The target is a LytR/AlgR family response regulator transcription factor from Cytophagales, and the sequence used here may be just one domain of it.

Target sequence: MKVAIHPGTRNSYSEFQLQSVARHLNLPDIVLPFWGQRRKIPAYRITWLEGKGNYTVVHFSDGSEMIVSLTLKKLEGRLPSEIFVRPHKKSIINLLYLQEIRTGKSVSICLANGNEIEVSRRKTTQFMKLVVAFQQEFLPLTMPYAMA

The binder is a helical miniprotein of 93 residues, which starts as: SKREKRIEQHEKLKELLEKFLEAKNKEELEEAIDQITSVIAKMEEVDKGVDAAVKFIHAVQEDPDFSDLEKLKELARKAIEEVEKVIEELKNQ

The predicted pose of the binder on its target:
């Protein structure tokens, strides 16, 4: 079964649309501790975070990466929970980039940039609840895009 | 194979660390760092070579103006040494 988050498209939002969503959801900028006051990053610029044990790879919408000396657990507490969810012990994803959910014997997601990320069996029920809640809040913000 | 892919990734990482050592200006230093970061991000397995390269990247993040470039170069050389050891180990399996 597939659950499409953005009807009829695999494209990402424009910068203007992302800024509008950030204002509507009152999303704070993300400050990474190794970069301090020099790097305030809009939350919508991060597509997903990948845990590597004692460090994390932060993936950005432009395809670039950053490596930070923090665990996913520590970073999770610093991310706005309105859009960031942890479907697996090694992954935090940004729901703004969630393109598709695939179900079968296991559950996985596809991000707008093409990455496929596993949802652990233990987290599946809670993850699906968060996606539904996000769709209900987010869908009204996106409705005019489907009108010519 | 997975082993062959790991060897290729470590060889690329070594090549890019050497590129950092050979860089002649800030733009070339930054380009090498970006490429090193991208290769590390794609490596699935963490080993002593990857750990040394991550330590190098963290030191660069704390000195983005390259005020102590020789310290950064020494960390890059240590990373190359550790990466070479991993390559040798992988080839001998």
């Amino acid at each position: 079964m597939k659950v499409a988050i953005h009807p009829g498209t695999r494209n990402s939002y424009s910068e203007f649309q992302l800024q509008s969503v950030a204002r509507h959801l009152n999303l704070p900028d993300i400050v990474l501790p190794f970069w301090g006051q020099r790097r305030k990053i809009p939350a919508y610029r991060i597509t997903w975070l990948e845990g590597k044990g004692n460090y994390t790879v932060v993936h950005f919408s432009d395809g670039s990466e950053m490596i930070v000396s923090l665990t996913l657990k520590k970073l999770e507490g610093r991310l706005p929970s309105e859009i960031f969810v942890r479907p697996h012990k090694k992954s935090i994803i940004n729901l703004l980039y969630l393109q598709e959910i695939r179900t079968g014997k296991s559950v996985s997601i596809c991000l707008a940039n093409g990455n496929e990320i596993e949802v652990s069996r233990r987290k599946t029920t809670q993850f699906m609840k968060l996606v539904v809640a996000f769709q209900q809040e987010f869908l009204p913000l996106t409705m005019p895009y489907a009108m010519a | 194979s997975k082993r062959e892919k790991r060897i290729e990734q470590h060889e690329k990482l070594k090549e890019l660390l050497e590129k950092f050592l050979e860089a002649k200006n800030k733009e070339e230093l930054e380009e090498a760092i970006d490429q090193i970061t991208s290769v590390i991000a794609k490596m699935e397995e963490v080993d002593k070579g990857v750990d040394a390269a991550v330590k190098f990247i963290h030191a660069v993040q704390e000195d983005p103006d390259f005020s102590d470039l020789e310290k950064l170069k020494e960390l890059a050389r240590k990373a190359i040494e550790e990466v070479e050891k991993v390559i040798e180990e992988l080839k001998n399996q």

The site is a patch of strands and loops that takes in target residues Pro33 to Arg38, Lys52 to Tyr55, Val57, and Glu65 to Ser69. The starting binder meets it with helix 2, helix 3 and the loop between them. All structures and binding outcomes here are computational predictions, not measurements.

Each round makes replacements in the template, the best design so far, and compares the variant with it. Replacements always refer to the binder.

## Round 1: positions 46 and 62

What does V46L/E62Y do? The binder's loop residue Val46 only grazes the target's Lys52 and Tyr55, and Glu62 in helix 3 has no lasting contact.

The calculation finds little difference, so the template stays. Leu46 packs against target Lys52 and Tyr55, while Tyr62 lies on target Phe34, Trp35 and Gln37 and hydrogen-bonds to the backbone of Gly36. The binder also shifts, gaining hydrogen bonds elsewhere but losing the one from its Gln61 to target Ile67. The gains and losses may simply cancel.

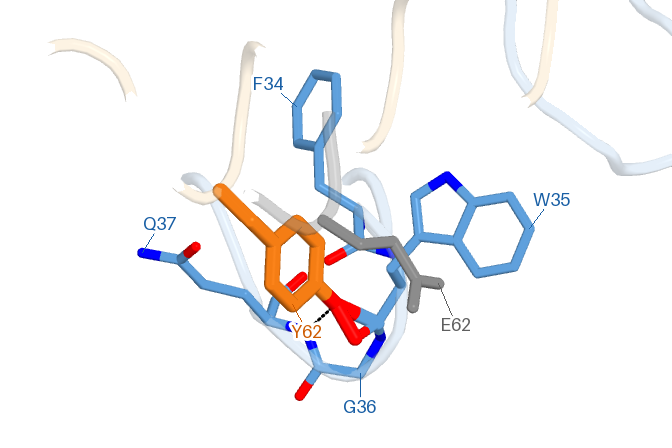
E62Y beside target Phe34, Trp35, Gly36 and Gln37, with the old side chain in gray, the new one in orange and target residues in blue. Only one of the repeated predictions is pictured each time, with dashes for its possible hydrogen bonds; only those that persist from model to model count as bonds in the text.

## Round 2: positions 54 and 61

Can helix 3 accept V54N/Q61Y? Its Val54 packs against the target's Tyr55, and its Gln61 hydrogen-bonds to the backbone of the target's Ile67.

This variant is predicted to bind far worse, and no reliable binding arrangement emerges. Asparagine puts a polar amide where a nonpolar group met a ring, and tyrosine is unlikely to reproduce glutamine's hydrogen-bond geometry. Either could be responsible.

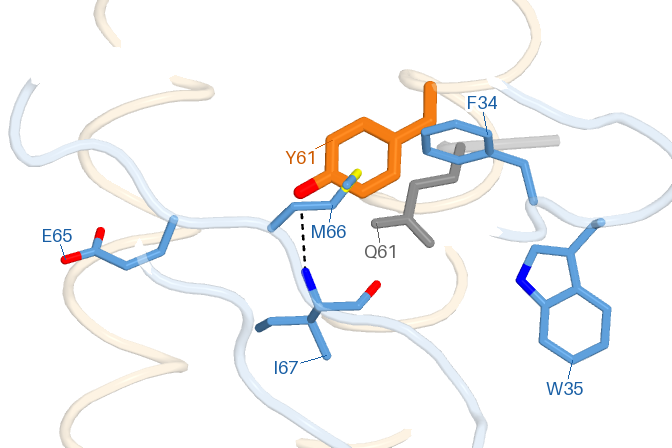
Q61Y with target Phe34, Trp35 and Glu65 to Ile67.

## Round 3: positions 43 and 54

How does M43I/V54P fare? The binder's loop residue Met43 makes a backbone hydrogen bond to target Lys52, and Val54 rests on target Tyr55.

The pair is strongly disfavored by the calculation, which cannot place the binder with confidence. Proline lacks a backbone NH and may distort helix 3, while the branching of isoleucine could restrict the loop.

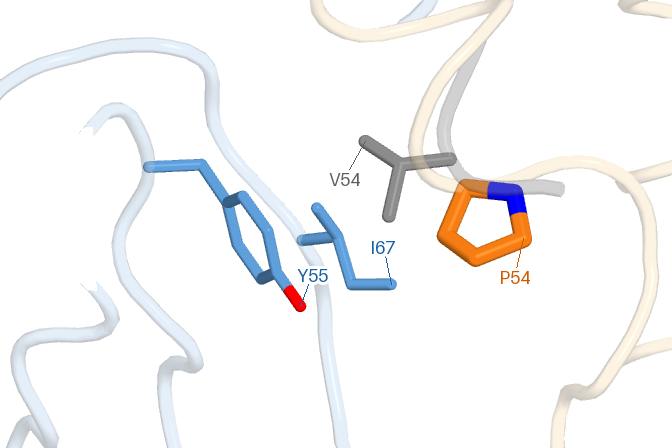
V54P with target Tyr55 and Ile67.

## Round 4: positions 43 and 61

What follows from M43S/Q61L? Both original residues take part in hydrogen bonds, Met43 with target Lys52 and Gln61 with target Ile67.

Affinity is expected to fall sharply, and the modelled complex is too uncertain to read. Leucine is close to glutamine in size, but its side chain cannot hydrogen-bond. Serine may give the loop less support than methionine does.

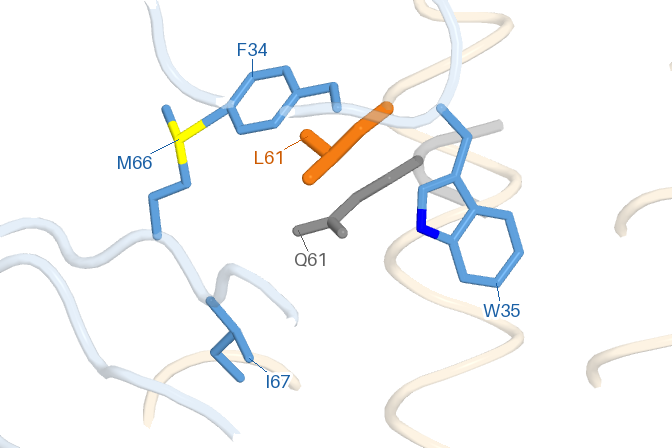
Q61L with target Phe34, Trp35, Met66 and Ile67.

## Round 5: positions 41 and 54

What happens with the larger side chains of A41L/V54I? Ala41 in helix 2 sits against the target's Val57 and Glu65, and the binder's Val54 against target Tyr55.

The calculation heavily disfavors the variant and finds no dependable pose. Both replacements remain nonpolar, so crowding is a plausible cause. An alanine already touching the target may have little room to grow.

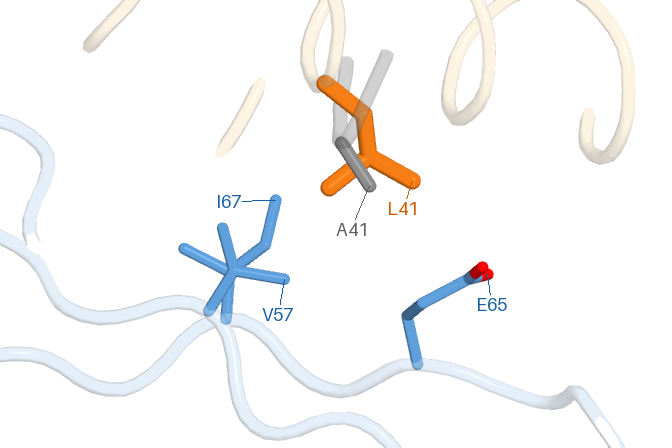
A41L with target Val57, Glu65 and Ile67.

## Round 6: positions 54 and 61

Does V54R/Q61H suit helix 3? It replaces the valine on target Tyr55 and the glutamine bonded to target Ile67.

Predicted binding is much worse, with no trustworthy placement. Arginine is long and charged, and histidine, though polar, is stiffer than glutamine. Every replacement so far at binder positions 54 and 61 belongs to a disfavored variant. That suggests a close fit, although none was tested alone.

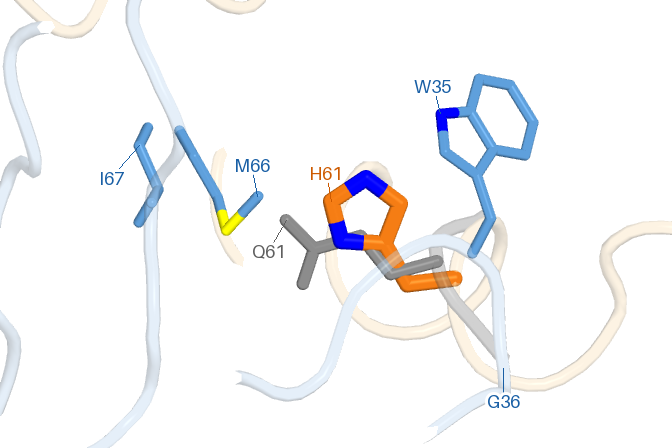
Q61H with target Trp35, Gly36, Met66 and Ile67.

## Round 7: positions 8 and 58

What is the effect of E8K/H58T? Glu8 in helix 1 makes no steady contact with the target. His58 in helix 3 packs against target Ser69 and hydrogen-bonds to it.

The pair is expected to enhance affinity and becomes the template. Lys8 still has no steady contact, and Thr58 only brushes target Ser69, so the contacts do not explain the gain. A smaller residue might let helix 3 settle more easily, or the charge reversal might act at a distance.

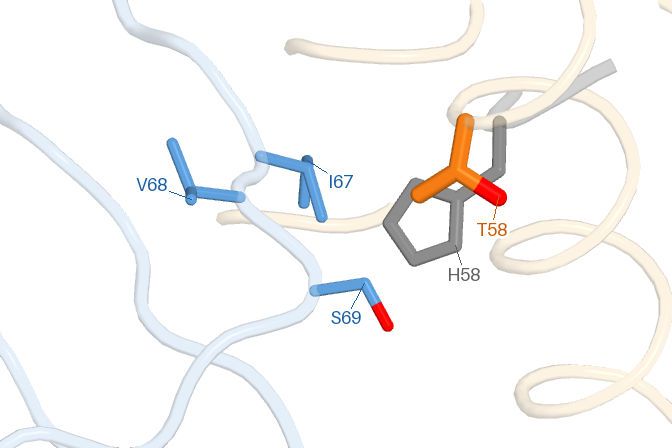
H58T with target Ile67, Val68 and Ser69.

## Round 8: positions 40, 58 and 64

How does the template respond to I40W/T58N/P64G? Ile40 in helix 2 packs on target Ile67, Thr58 lightly touches target Ser69, and Pro64, in the loop after helix 3, lies against target Trp35.

A large reduction in affinity is predicted, and the binder has no well-defined position. Tryptophan may be too bulky at position 40, and glycine gives up both the packing surface and the rigidity of proline. The part played by Asn58 cannot be separated out.

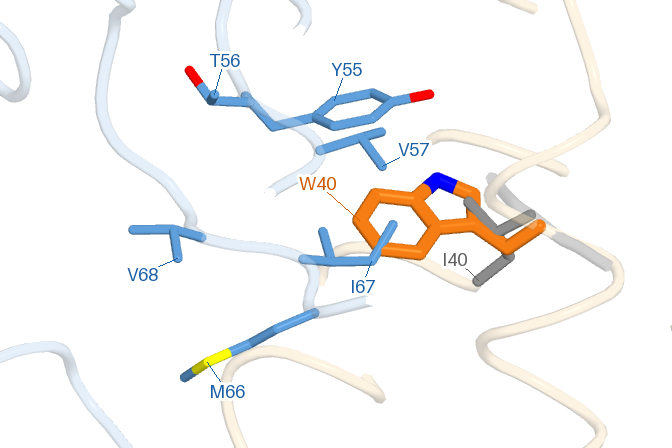
I40W, with the variant laid onto the template's pose, near target Tyr55 to Val57 and Met66 to Val68.

## Round 9: positions 30 and 33

What does E30K/I33Y bring to helix 2? Glu30 has no regular partner on the target, and Ile33 just reaches the target's Trp35.

The variant is favored by the calculation and is carried forward. Tyr33 now packs on target Trp35, and Lys30 touches it lightly. The binder's Val50 also comes to rest on target Tyr55. A broad aromatic side chain probably covers the tryptophan better than isoleucine does, though the lysine may contribute.

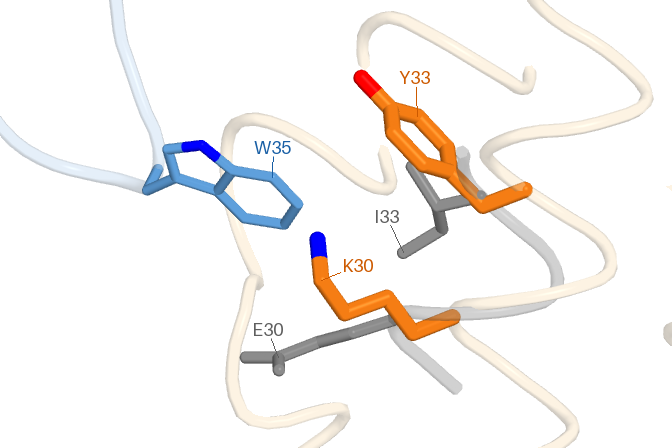
I33Y and E30K with target Trp35.

## Round 10: positions 33, 41 and 46

Where does Y33V/A41I/V46I lead? In the template, Tyr33 packs on target Trp35, Ala41 on target Glu65, and Val46 on target Lys52 and Tyr55.

It is predicted to bind far worse. Val33 no longer holds target Trp35, Ile46 keeps only target Tyr55, and the binder's Val50 leaves that same tyrosine. Ile41 adds a contact with target Val57, but may wedge the surfaces apart. Uncovering the tryptophan is another likely cost.

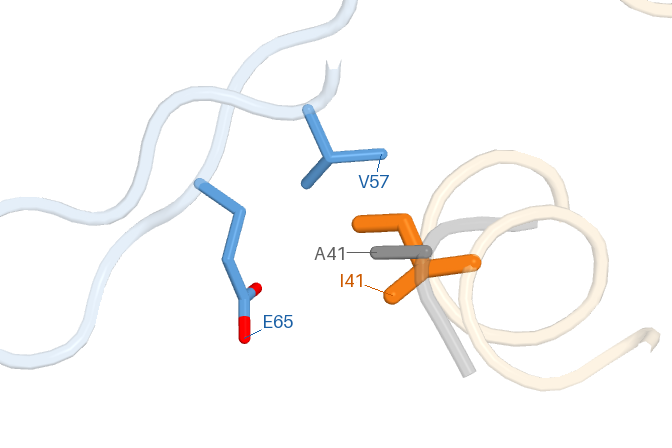
A41I with target Val57 and Glu65.

## Round 11: positions 41, 44 and 58

Is A41V/E44L/T58R tolerated? Ala41 meets target Glu65, the loop residue Glu44 grazes target Lys52, and Thr58 hydrogen-bonds to target Ser69 in the current template.

The calculation strongly disfavors this combination and yields no credible complex. Binder position 41 is again enlarged, a negative charge near the target's lysine is removed, and a long side chain replaces a compact one. Any of these could spoil the fit.

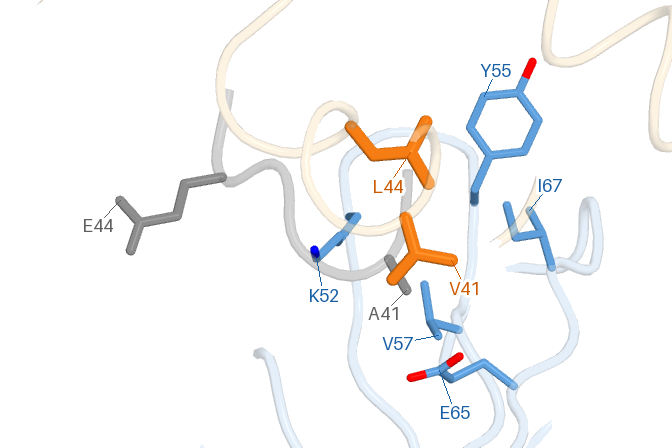
A41V and E44L with target Lys52, Tyr55, Val57, Glu65 and Ile67.

## Round 12: positions 38, 50 and 60

What comes of S38Y/V50M/V60F? Ser38 in helix 2 has no steady target contact. In helix 3, Val50 packs on target Tyr55 and Val60 on target Trp35.

These replacements are expected to reduce affinity greatly, and the pose becomes uncertain. All add bulk, which may disturb the interface or the binder's own fold. An extra aromatic ring near the target's tryptophan is no guarantee of a predicted gain.

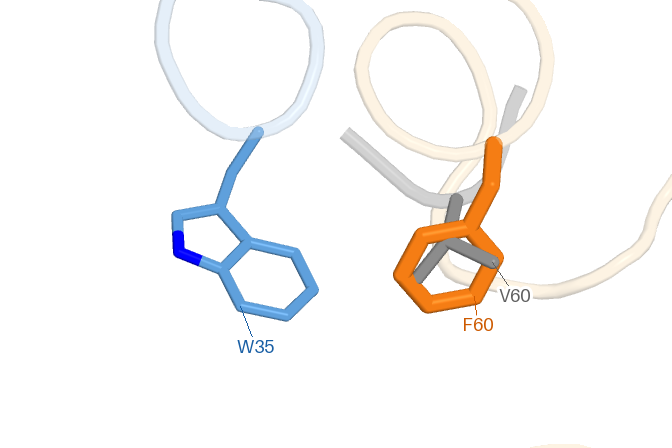
V60F with target Trp35.

## Round 13: positions 46 and 66

How do the loop replacements V46R/F66K perform? Val46 lies against target Lys52 and Tyr55, while the binder's Phe66 has no lasting target contact.

The variant is predicted to bind better and takes over as the template. Arg46 keeps the packing on target Tyr55 and hydrogen-bonds to target Asn54 and the backbone of Lys52. Lys66 packs on target Trp35 and bonds to its backbone. Both long side chains offer a nonpolar stem and a hydrogen-bonding tip, which may explain the gain.

The pose also moves. The binder's Phe20 and Leu29 reach target Trp35 and its Ile57 meets target Ile67, while Met43, Val50 and Pro64 lose their earlier contacts.

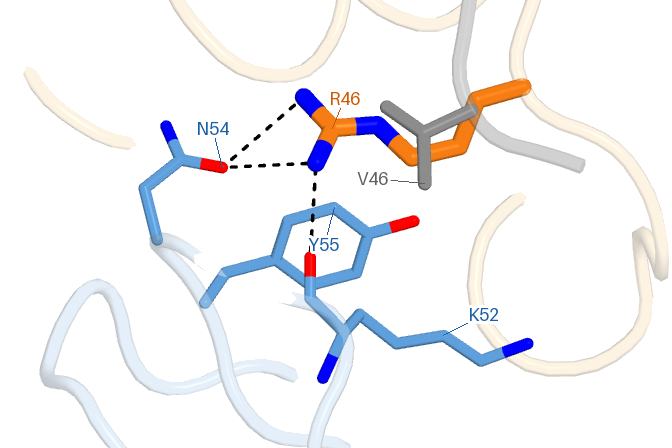
V46R with target Lys52, Asn54 and Tyr55.

## Round 14: positions 33 and 46

What does Y33V/R46Q change? Tyr33 covers target Trp35, and Arg46 engages target Lys52, Asn54 and Tyr55.

Computed affinity drops steeply. Gln46 still packs on target Tyr55 but makes neither hydrogen bond, perhaps because it is shorter. Val33 loses target Trp35, as do the binder's Phe20 and Leu29 when the pose shifts. The salt bridge from binder Lys42 to target Glu65 also breaks, and renewed contacts from binder Thr37 and Met43 apparently do not compensate. Both variants containing Y33V are disfavored, which supports a role for the ring without isolating it.

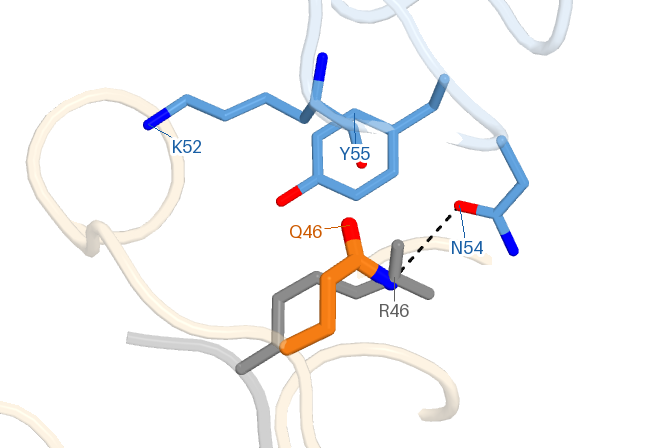
R46Q with target Lys52, Asn54 and Tyr55.

## Round 15: positions 37, 40 and 67

What is the result of T37V/I40V/S67P? In helix 2, Thr37 skims the target's Ile67 and Ile40 packs against it. The binder's loop residue Ser67 has no steady contact.

The calculation favors this set, making it the new template. Val37 packs on target Met66, Val40 keeps target Ile67, and Pro67 joins the residues around target Trp35. Backbone hydrogen bonds form from binder Glu44 to target Lys52 and from binder Pro64 to target Gly36. Binder Ala41 leaves target Val57, and Thr58 loses its hydrogen bond to target Ser69. Compact nonpolar residues may seat helix 2 more closely, and proline may steady the loop.

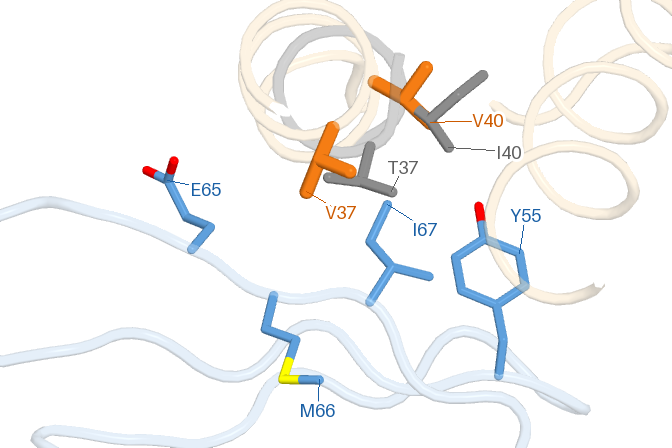
I40V and T37V with target Tyr55 and Glu65 to Ile67.

## Round 16: positions 41 and 46

How does A41K/R46G compare? Ala41 packs on target Glu65 and Ile67, and Arg46 hydrogen-bonds to target Lys52 and Asn54 while resting on Tyr55.

The pair is expected to reduce affinity severely, and no convincing pose is found. Lysine could in principle pair with the target's glutamate, but it may not fit where alanine sits. Glycine removes the entire side chain that engaged the target's loop.

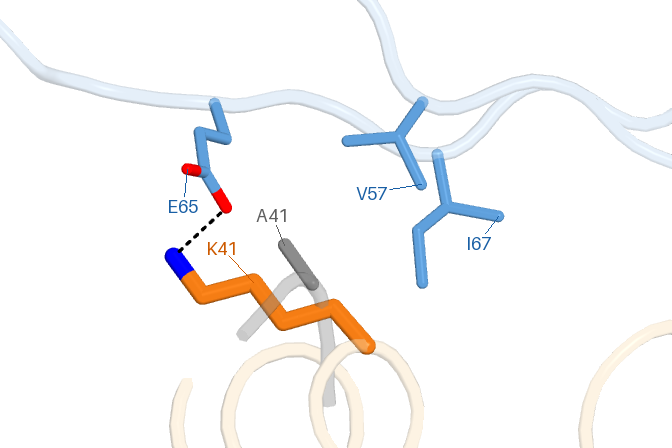
A41K with target Val57, Glu65 and Ile67.

## What the target wants

The best design comes from round 15 and carries E8K/E30K/I33Y/T37V/I40V/V46R/H58T/F66K/S67P. It is predicted to bind far better than the start, and its modelled interface is confident.

Final sequence: SKREKRIKQHEKLKELLEKFLEAKNKEELKEAYDQIVSVVAKMEERDKGVDAAVKFITAVQEDPDKPDLEKLKELARKAIEEVEKVIEELKNQ

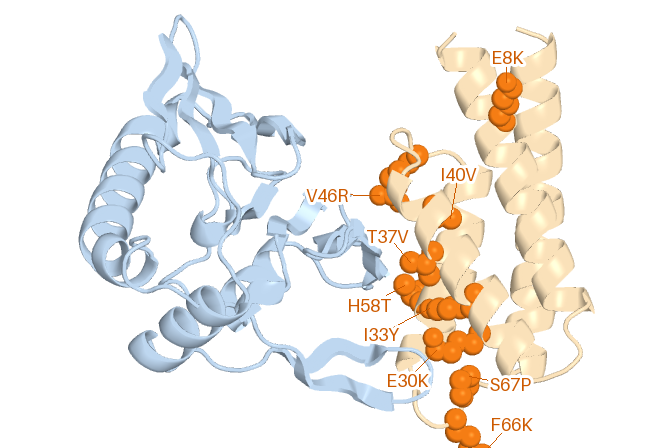
The final complex, with the target in pale blue, the binder in pale orange and side chains that differ from the start as orange spheres.

The predictions favor a largely nonpolar cradle for the target's Trp35. The binder builds it from an aromatic Tyr33 together with Phe20, Leu29, Lys30, Val60, Pro67, Leu69 and Leu72, while Pro64 holds the neighboring target Pro33, Gly36 and Gln37.

Against the target strand from Glu65 to Ile67, they favor compact nonpolar side chains: valine at binder positions 37 and 40 and alanine at 41, supported by Ile57. The binder's Lys42 supplies a salt bridge to target Glu65, its Gln61 bonds to the backbone of target Ile67, and a small Thr58 sits beside target Ser69.

At the target loop from Lys52 to Tyr55, they favor arginine at binder position 46, which can pack and hydrogen-bond at once. Binder Val54 rests on the tyrosine, and Glu44 adds a backbone hydrogen bond to the lysine.

The calculations argue against enlarging binder Ala41, adding bulk at position 40 or 60, shrinking Tyr33 or Arg46, and replacing Val54 or Gln61. Because replacements were always made in groups, these preferences are firmest where several variants agree.